# Tuning an antibody against a NADAR domain-containing protein

Our target came from a NADAR domain-containing protein: MQFRQQYAFLSNFYTCRIKIGALVFTNAEAAFQAQKNPDYAHHFVNLTGSQAKKLGRKIPIDPHEWNQRRNQVMLNVIRAKFSQNPNLAKRLSQVDAPIAEENTWGDTYWGKCRGKGYNHLGKILEQVKAELAN

We began with this antibody Fv: VH: EVQLQESGTELVKPGASVKISCKASGYNFTELDMHWVKQRPEQGLEWIGYIDPEDGDAKYNEKFKVKATLTADQSSSTAYMQLNSLTSEDSAVYFCKRDFDSKVDAEYWGQGTTLTVSS VL: DIELTQSPSSLSASLGGKVTITCKASQDVDGVLGWYQHKPGKGPRLLIHYTKNLLPGIPSRFRGSGSGRDYSFSISNLEGGDIATYYCLQEYTLGTFGGGTKLEIK

Predicted starting complex, target first:
Amino acid sequence: MQFRQQYAFLSNFYTCRIKIGALVFTNAEAAFQAQKNPDYAHHFVNLTGSQAKKLGRKIPIDPHEWNQRRNQVMLNVIRAKFSQNPNLAKRLSQVDAPIAEENTWGDTYWGKCRGKGYNHLGKILEQVKAELAN
Amino acid sequence: EVQLQESGTELVKPGASVKISCKASGYNFTELDMHWVKQRPEQGLEWIGYIDPEDGDAKYNEKFKVKATLTADQSSSTAYMQLNSLTSEDSAVYFCKRDFDSKVDAEYWGQGTTLTVSS
Amino acid sequence: DIELTQSPSSLSASLGGKVTITCKASQDVDGVLGWYQHKPGKGPRLLIHYTKNLLPGIPSRFRGSGSGRDYSFSISNLEGGDIATYYCLQEYTLGTFGGGTKLEIK
Repeated sequence: MQFRQQYAFLSNFYTCRIKIGALVFTNAEAAFQAQKNPDYAHHFVNLTGSQAKKLGRKIPIDPHEWNQRRNQVMLNVIRAKFSQNPNLAKRLSQVDAPIAEENTWGDTYWGKCRGKGYNHLGKILEQVKAELAN
Repeated sequence: EVQLQESGTELVKPGASVKISCKASGYNFTELDMHWVKQRPEQGLEWIGYIDPEDGDAKYNEKFKVKATLTADQSSSTAYMQLNSLTSEDSAVYFCKRDFDSKVDAEYWGQGTTLTVSS
Repeated sequence: DIELTQSPSSLSASLGGKVTITCKASQDVDGVLGWYQHKPGKGPRLLIHYTKNLLPGIPSRFRGSGSGRDYSFSISNLEGGDIATYYCLQEYTLGTFGGGTKLEIK
């Protein structure tokens, strides 16, 4: 599925309040990118998803260290998004189709492009959906 | 290996338009923004703007909002800058630059395109 | 647009010496400021990003510091290969280069 219209709330760019520790973000993308380096996390609190994605490429990281933990970080952010926003949690529980972020920009790690990709974001969303049902 | 190949030297008349190309290779063209920079010997470096090749969204410095139009063609992995209503002030070297990526601690520059505007 | 005031516009220094270049922003740029080296006939080369972080292969005799509106760049143990024009660049909002500093070594 594409994360548009009735499924737009599944997008990391969707505006919603997410608190991680002492910081409050306006979307999941900002919350996620902020975790790359704690020394720079406060720079993300007022950013849109697009701005956060661009800044996240500029902050200093250890790429190997980040690659090892980024899936767990995304899972934690998605858990926070839906546990802290009950209206979004209810909408997630009502999704009857398998969740995959279909895209045209070539992201095969978090989503799928032309039917190919790891779909790690989709898998995380399915996991959080299942956790909410229990 | 990342490479940015710009179009060659351009000689154009005042009032005309020109389209400078920047062909990218060695990375996924849609993942990183493409920036454009103007260089003149006495005025130094000026930032023109950038384009996101994923969706074609472009942002410009105020000075260049009317002068420049940035586009990107995903199928050819090529970014373009069109300059309109050329004057002698537009004579410069123009660089494309792939945005910095902290995953590899690098950015990459094209070789530069020399534009000469003369009658 | 954010303005960057870079000082001085030119420097002359001796081999083995030290130079310092400053860059003052018209507003807080939150550390999103880099330093470039530009030599004639070559493209600009990024030396330092996000205030103080050296790119791979850049010697530690290049240093950056600062915060808010006020940033500094220094080169110690000057070598002949350091003859260039140096620029600061902010990318907090869009991009703005400083006016440049031409370094000569005598």

The site combined the target's helical residues H43, K54, R57 and K58 with its loop residues Y40, I59 and P60. I'll mark antibody residues HC or LC, for heavy or light chain, numbered sequentially along each. Every structure and binding outcome here was predicted, not measured. In each trial, a script changed the best design so far, which I'll call the parent.

## Trial 1: HC S102Q

HC S102, in CDR-H3, hydrogen-bonded to the backbone of target R57 and I59. The model suggested that glutamine left affinity lower than before. No reliable pose emerged, but a longer side chain may not fit so near the target backbone.

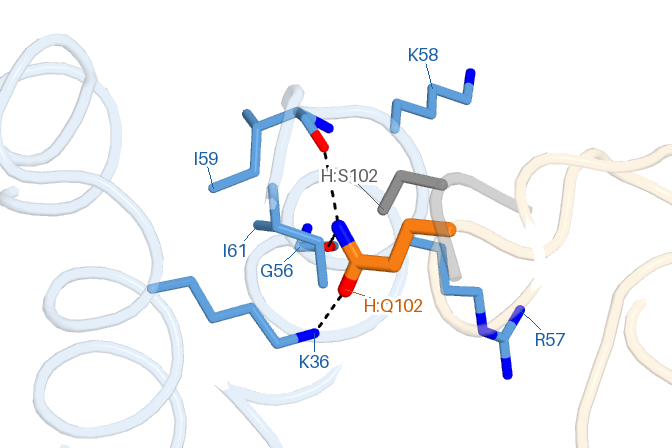
HC S102Q near target R57 and I59, with the old side chain gray, the new one orange and target residues blue. The close-ups each come from a single predicted structure, whose polar contacts are dashed; some don't hold up in repeat predictions, and the text doesn't count them.

## Trial 2: HC D99Y

In the same loop, HC D99 formed a salt bridge with target K58. Modeling suggested that, with tyrosine there, the binder lost much of its affinity. The pose was uncertain; removing the lysine's charge partner was the likely cause.

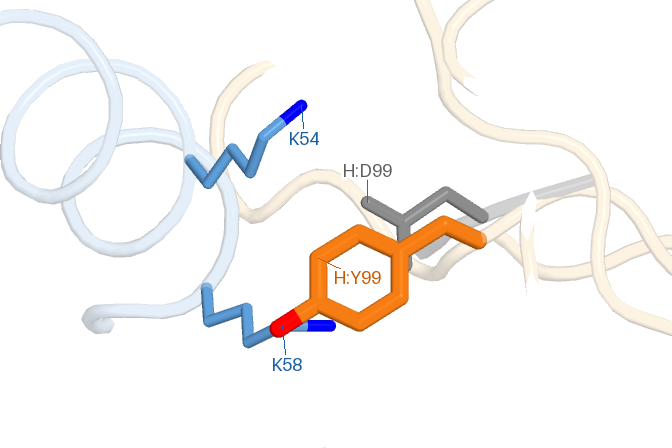
HC D99Y laid onto the parent's pose, with target K54 and K58.

## Trial 3: HC S102A

Back at HC S102, alanine removed the hydroxyl beside target R57 and I59. In the prediction, this rendered the binder far less sticky. Without a trustworthy pose, we could only infer that being small was not enough and the hydroxyl mattered.

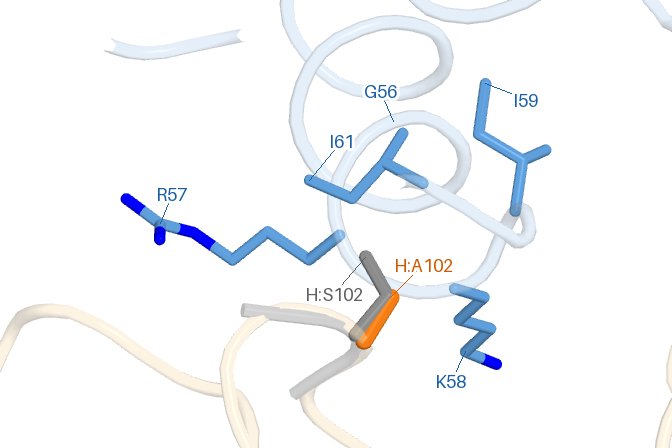
HC S102A beside target R57, K58 and I59.

## Trial 4: LC N53F

LC N53, in CDR-L2, rested against target P60. Phenylalanine here was a predicted regression from the parent. The model could not place this variant reliably; perhaps the ring was too bulky.

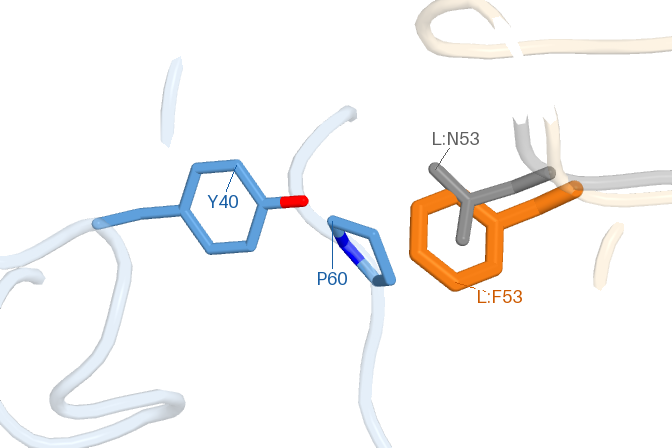
LC N53F with target Y40 and P60.

## Trial 5: LC Y50Q

Also in CDR-L2, LC Y50 lay against target Y40, K58, I59 and P60. Our model estimated that glutamine greatly diminished binding. Its contacts were unresolved, but a slim amide probably could not cover the surface that a ring had.

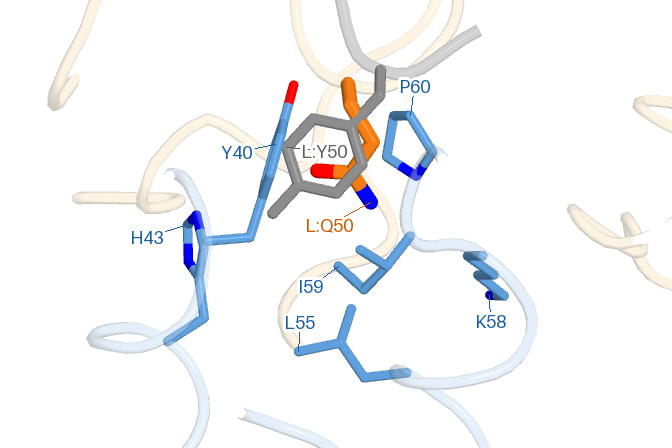
LC Y50Q among target Y40, K58, I59 and P60.

## Trial 6: HC D52Y

HC D52, in CDR-H2, made a salt bridge with target K54. The model suggested that tyrosine left affinity far lower. There was no dependable pose, though lost charge pairing, added bulk or both could explain it.

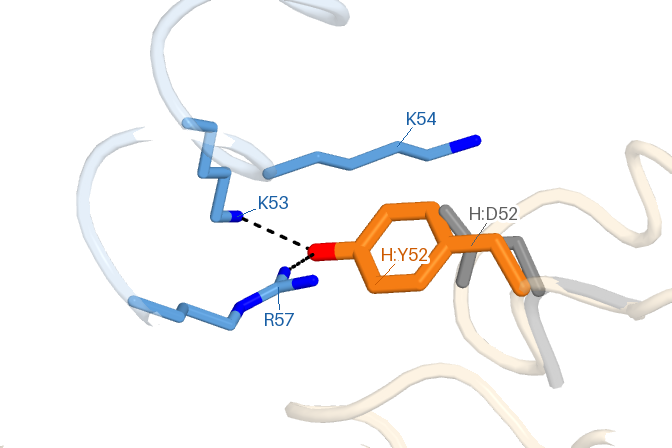
HC D52Y near target K53, K54 and R57.

## Trial 7: HC D101A

HC D101, in CDR-H3, only grazed target R57. Modeling suggested that, with alanine, the binder lost a great deal of affinity. No convincing pose emerged, and so faint a contact did not explain the loss.

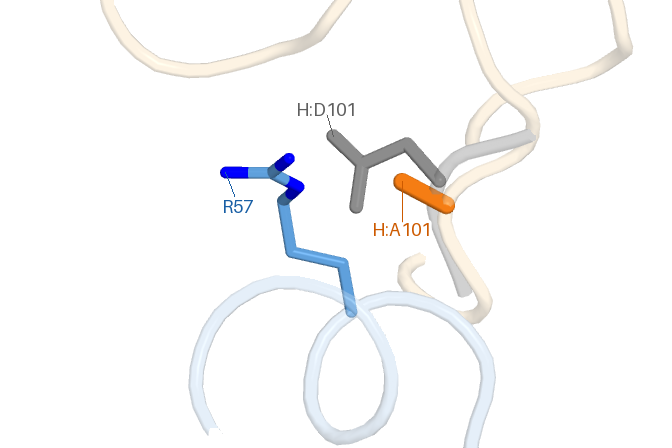
HC D101A beside target R57.

## Trial 8: HC S102P

Proline replaced HC S102, whose own backbone bonded to that of target R57. This rendered the modeled binder far less sticky. The pose was unsettled, but proline lacks both a hydroxyl and a backbone NH, so it probably could not preserve serine's bonds.

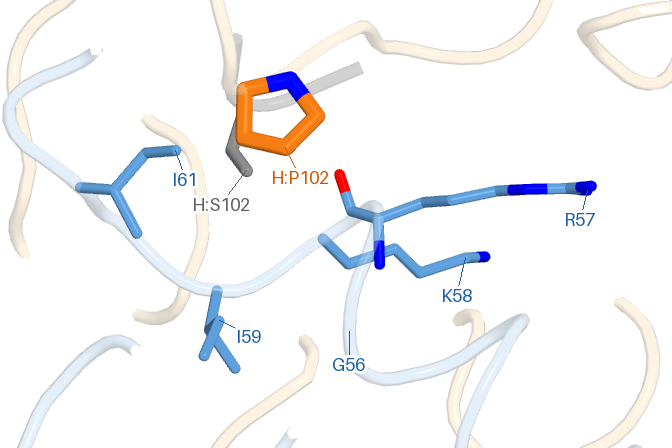
HC S102P with target R57, K58 and I59.

## Trial 9: LC Y50K

Lysine replaced the LC Y50 ring that lay on target Y40, K58, I59 and P60. The prediction was a large regression from the parent, still our starting design. No firm pose emerged. Losing the ring likely hurt, as with glutamine, and positive charge near target K58 may have contributed.

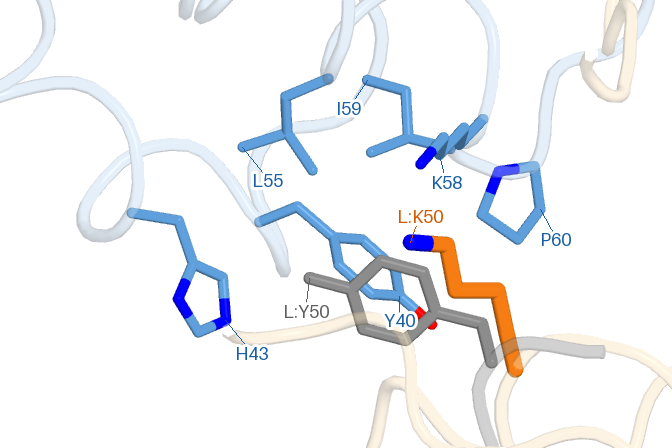
LC Y50K among target Y40, K58, I59 and P60.

## Trial 10: HC K103M

HC K103, in CDR-H3, just brushed target I61 and P63. Our model estimated that methionine boosted binding, and this became the parent.

HC M103 settled against target P63 and W66, where an uncharged, greasy chain plausibly fitted better. HC D99 and S102 now pressed on target K58, and LC D30 hydrogen-bonded to target H42. Meanwhile, HC T30 and E54 let go of target W105, and LC E91 lost its salt bridge with target K58.

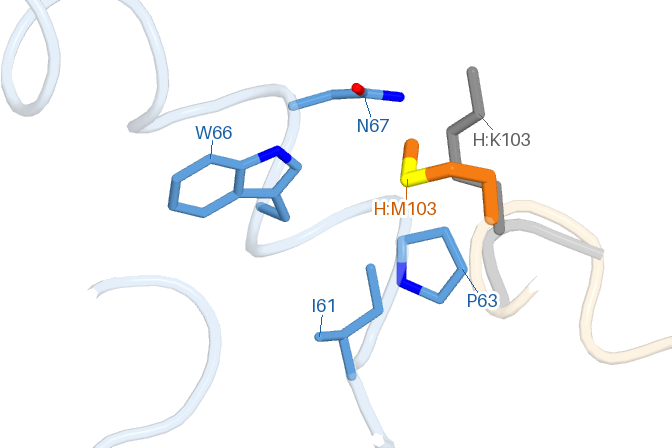
HC K103M near target I61, P63 and W66.

## Trial 11: HC F100Y

HC F100, in CDR-H3, leaned on target K58. The model suggested that tyrosine left affinity higher than before, so the change was kept. The new ring leaned on the same lysine, and the contacts did not reveal why the added hydroxyl helped.

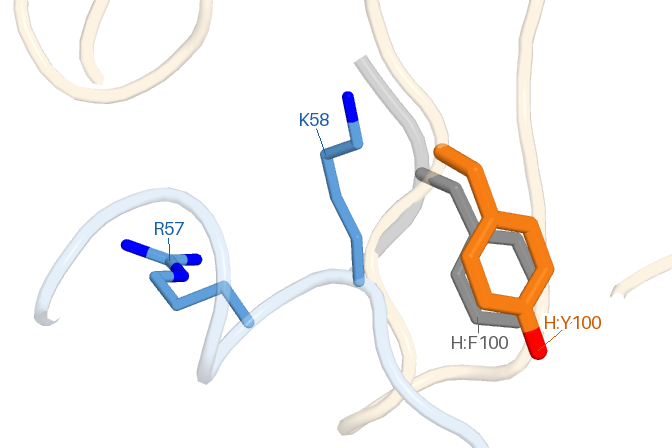
HC F100Y with target R57 and K58.

## Trial 12: HC L32F

HC L32, in CDR-H1, sat against target R57. Modeling suggested that, with phenylalanine, the binder gained affinity, and this change was also carried forward.

HC F32 stayed on that arginine, which gained packing and a backbone hydrogen bond from HC E31 but lost a salt bridge with HC D101. A flat ring may suit arginine's flat guanidinium group better than a branched leucine does.

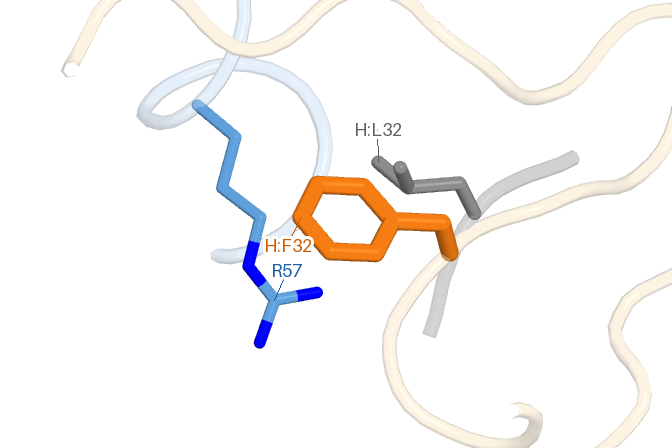
HC L32F beside target R57.

## Trial 13: HC E31K + LC Y50W

HC E31, in CDR-H1, held target R57 through packing, a backbone hydrogen bond and a salt bridge, while LC Y50 covered target Y40, I59 and P60. Together, lysine and tryptophan rendered the binder stickier in the prediction, giving us a new parent.

LC W50 kept those contacts, reached target H43 and L55, and hydrogen-bonded to the backbone of target K58. HC K31 kept the packing and backbone bond but put like charge beside target R57. LC N53 gained a hydrogen bond to target Y40, LC D30 lost one to target H43, and HC M103 left target I61. The broader ring was a plausible contributor, but this trial could not separate the changes.

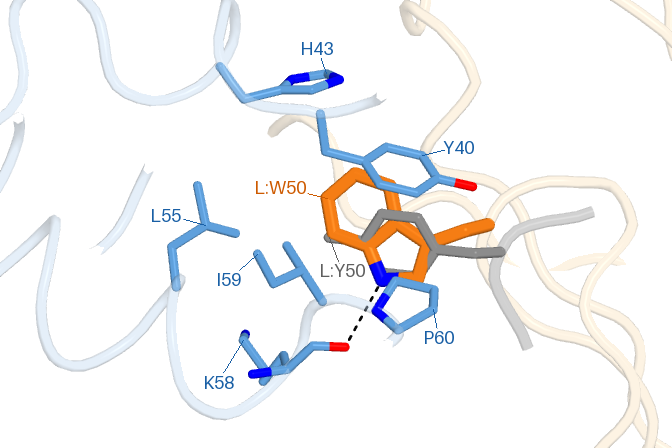
LC Y50W among target Y40, H43, L55, K58, I59 and P60.

## Trial 14: HC D57K + LC W50Y

HC D57, in CDR-H2, had no lasting target contact, while LC W50 spanned the patch we just saw. Lysine at the first and tyrosine at the second gave a predicted regression from the parent.

HC K57 found no steady partner either, and LC Y50 gave up target H43, L55 and the bond to K58. That pointed toward tryptophan's value, although the charge reversal could also have hurt near so basic a site.

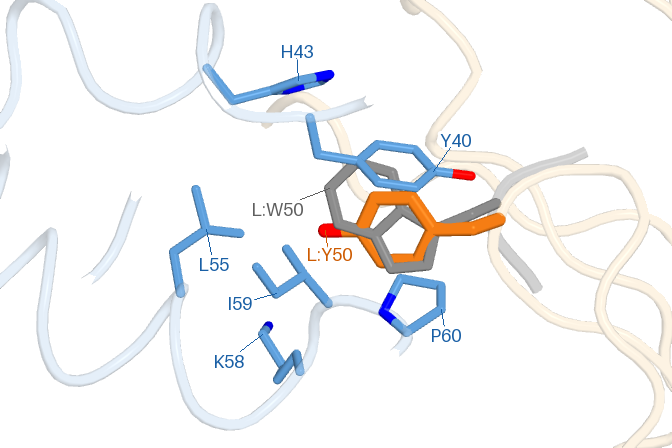
LC W50Y among target Y40, H43, L55, K58, I59 and P60.

## Trial 15: HC D33W

HC D33, in CDR-H1, lay against target K54 and formed a salt bridge with it. Our model estimated that tryptophan sharply diminished binding.

The ring touched target Q51, K54 and L55, and HC T30 and D52 picked up contacts nearby, while LC D30 lost its backbone bond to target H43. The extra packing apparently could not replace the salt bridge.

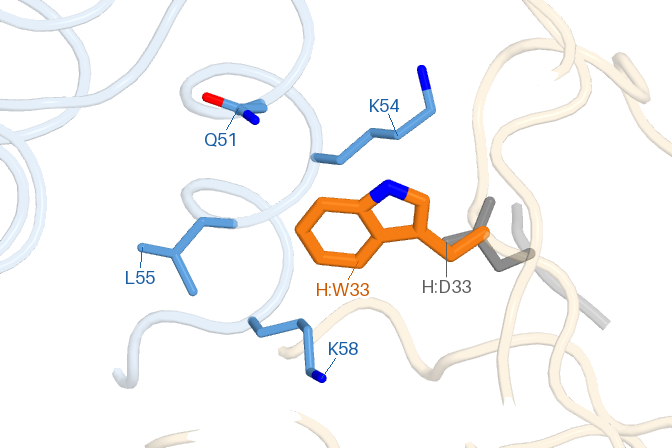
HC D33W near target Q51, K54 and L55.

## Trial 16: HC D101A

We met this change again in the newer parent, where HC D101 only skimmed target R57. The model suggested that alanine left affinity lower than before.

HC A101 also skimmed the arginine, but HC F32 lost its packing there, even as HC M103 reached target I61 and LC H49 reached target P60. The aspartate may have shaped the loop or attracted the basic site from a distance.

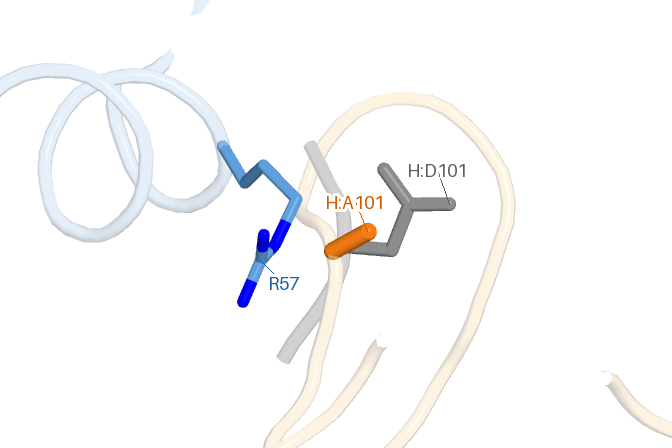
HC D101A with target R57.

## Trial 17: HC D33Y

Tyrosine replaced HC D33, the salt-bridge partner of target K54. Modeling suggested that the binder lost affinity.

HC Y33 and D52 both rested on that lysine, and HC E54 gained a salt bridge to it and a hydrogen bond to target S50. HC S102 stopped pressing on target K58. As with tryptophan, a ring seemed a poor substitute for the acid, though the new bridge may have softened the loss.

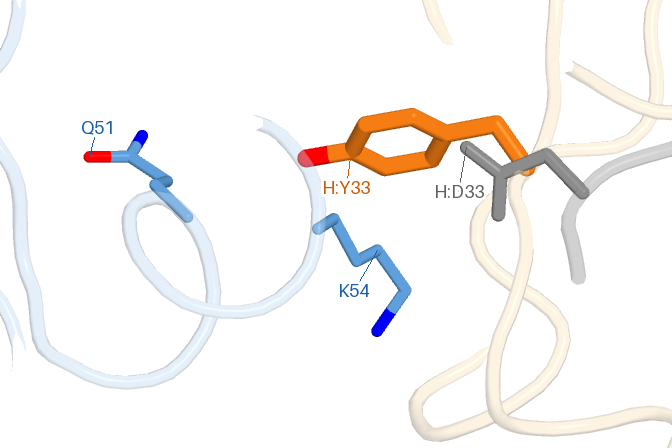
HC D33Y beside target Q51 and K54.

## HC E31K + HC L32F + HC F100Y + HC K103M + LC Y50W

The best design came from trial 13 and carried these five changes: VH: EVQLQESGTELVKPGASVKISCKASGYNFTKFDMHWVKQRPEQGLEWIGYIDPEDGDAKYNEKFKVKATLTADQSSSTAYMQLNSLTSEDSAVYFCKRDYDSMVDAEYWGQGTTLTVSS VL: DIELTQSPSSLSASLGGKVTITCKASQDVDGVLGWYQHKPGKGPRLLIHWTKNLLPGIPSRFRGSGSGRDYSFSISNLEGGDIATYYCLQEYTLGTFGGGTKLEIK

It was predicted to bind far better than the starting design, with a confidently modeled interface.

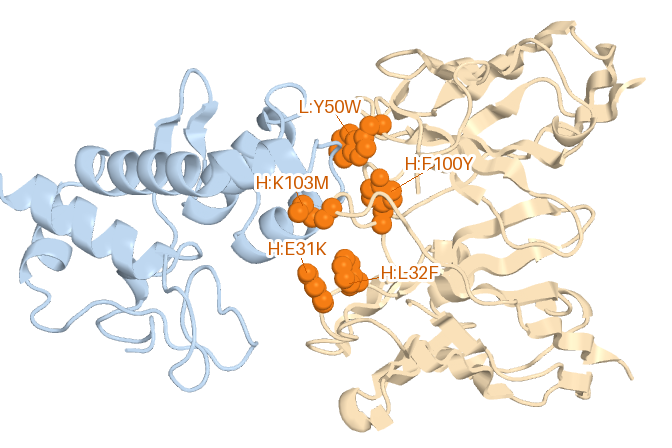
The whole final complex, with the target pale blue, the binder pale orange and the side chains that differ from the start as orange spheres.

So what did this target want? The predictions favored short acids facing its lysines: HC D33 and D52 for target K54, and HC D99 for target K58. They also favored serine at HC 102, bonded to the target backbone, and aspartate at HC 101 despite its faint contact.

Around that polar core, they favored aromatic and nonpolar packing: HC F32 on target R57, HC Y100 on target K58, and HC M103 on target P63. At LC 50 they preferred a broad ring across target Y40, I59 and P60, with polar LC D30 and N53 supplying hydrogen bonds nearby. Tryptophan looked the best ring there, although neither it nor HC K31 was tested alone.

What they disfavored was trading a salt-bridging acid for a ring, replacing HC S102, putting glutamine or lysine at LC 50, or putting phenylalanine at LC 53.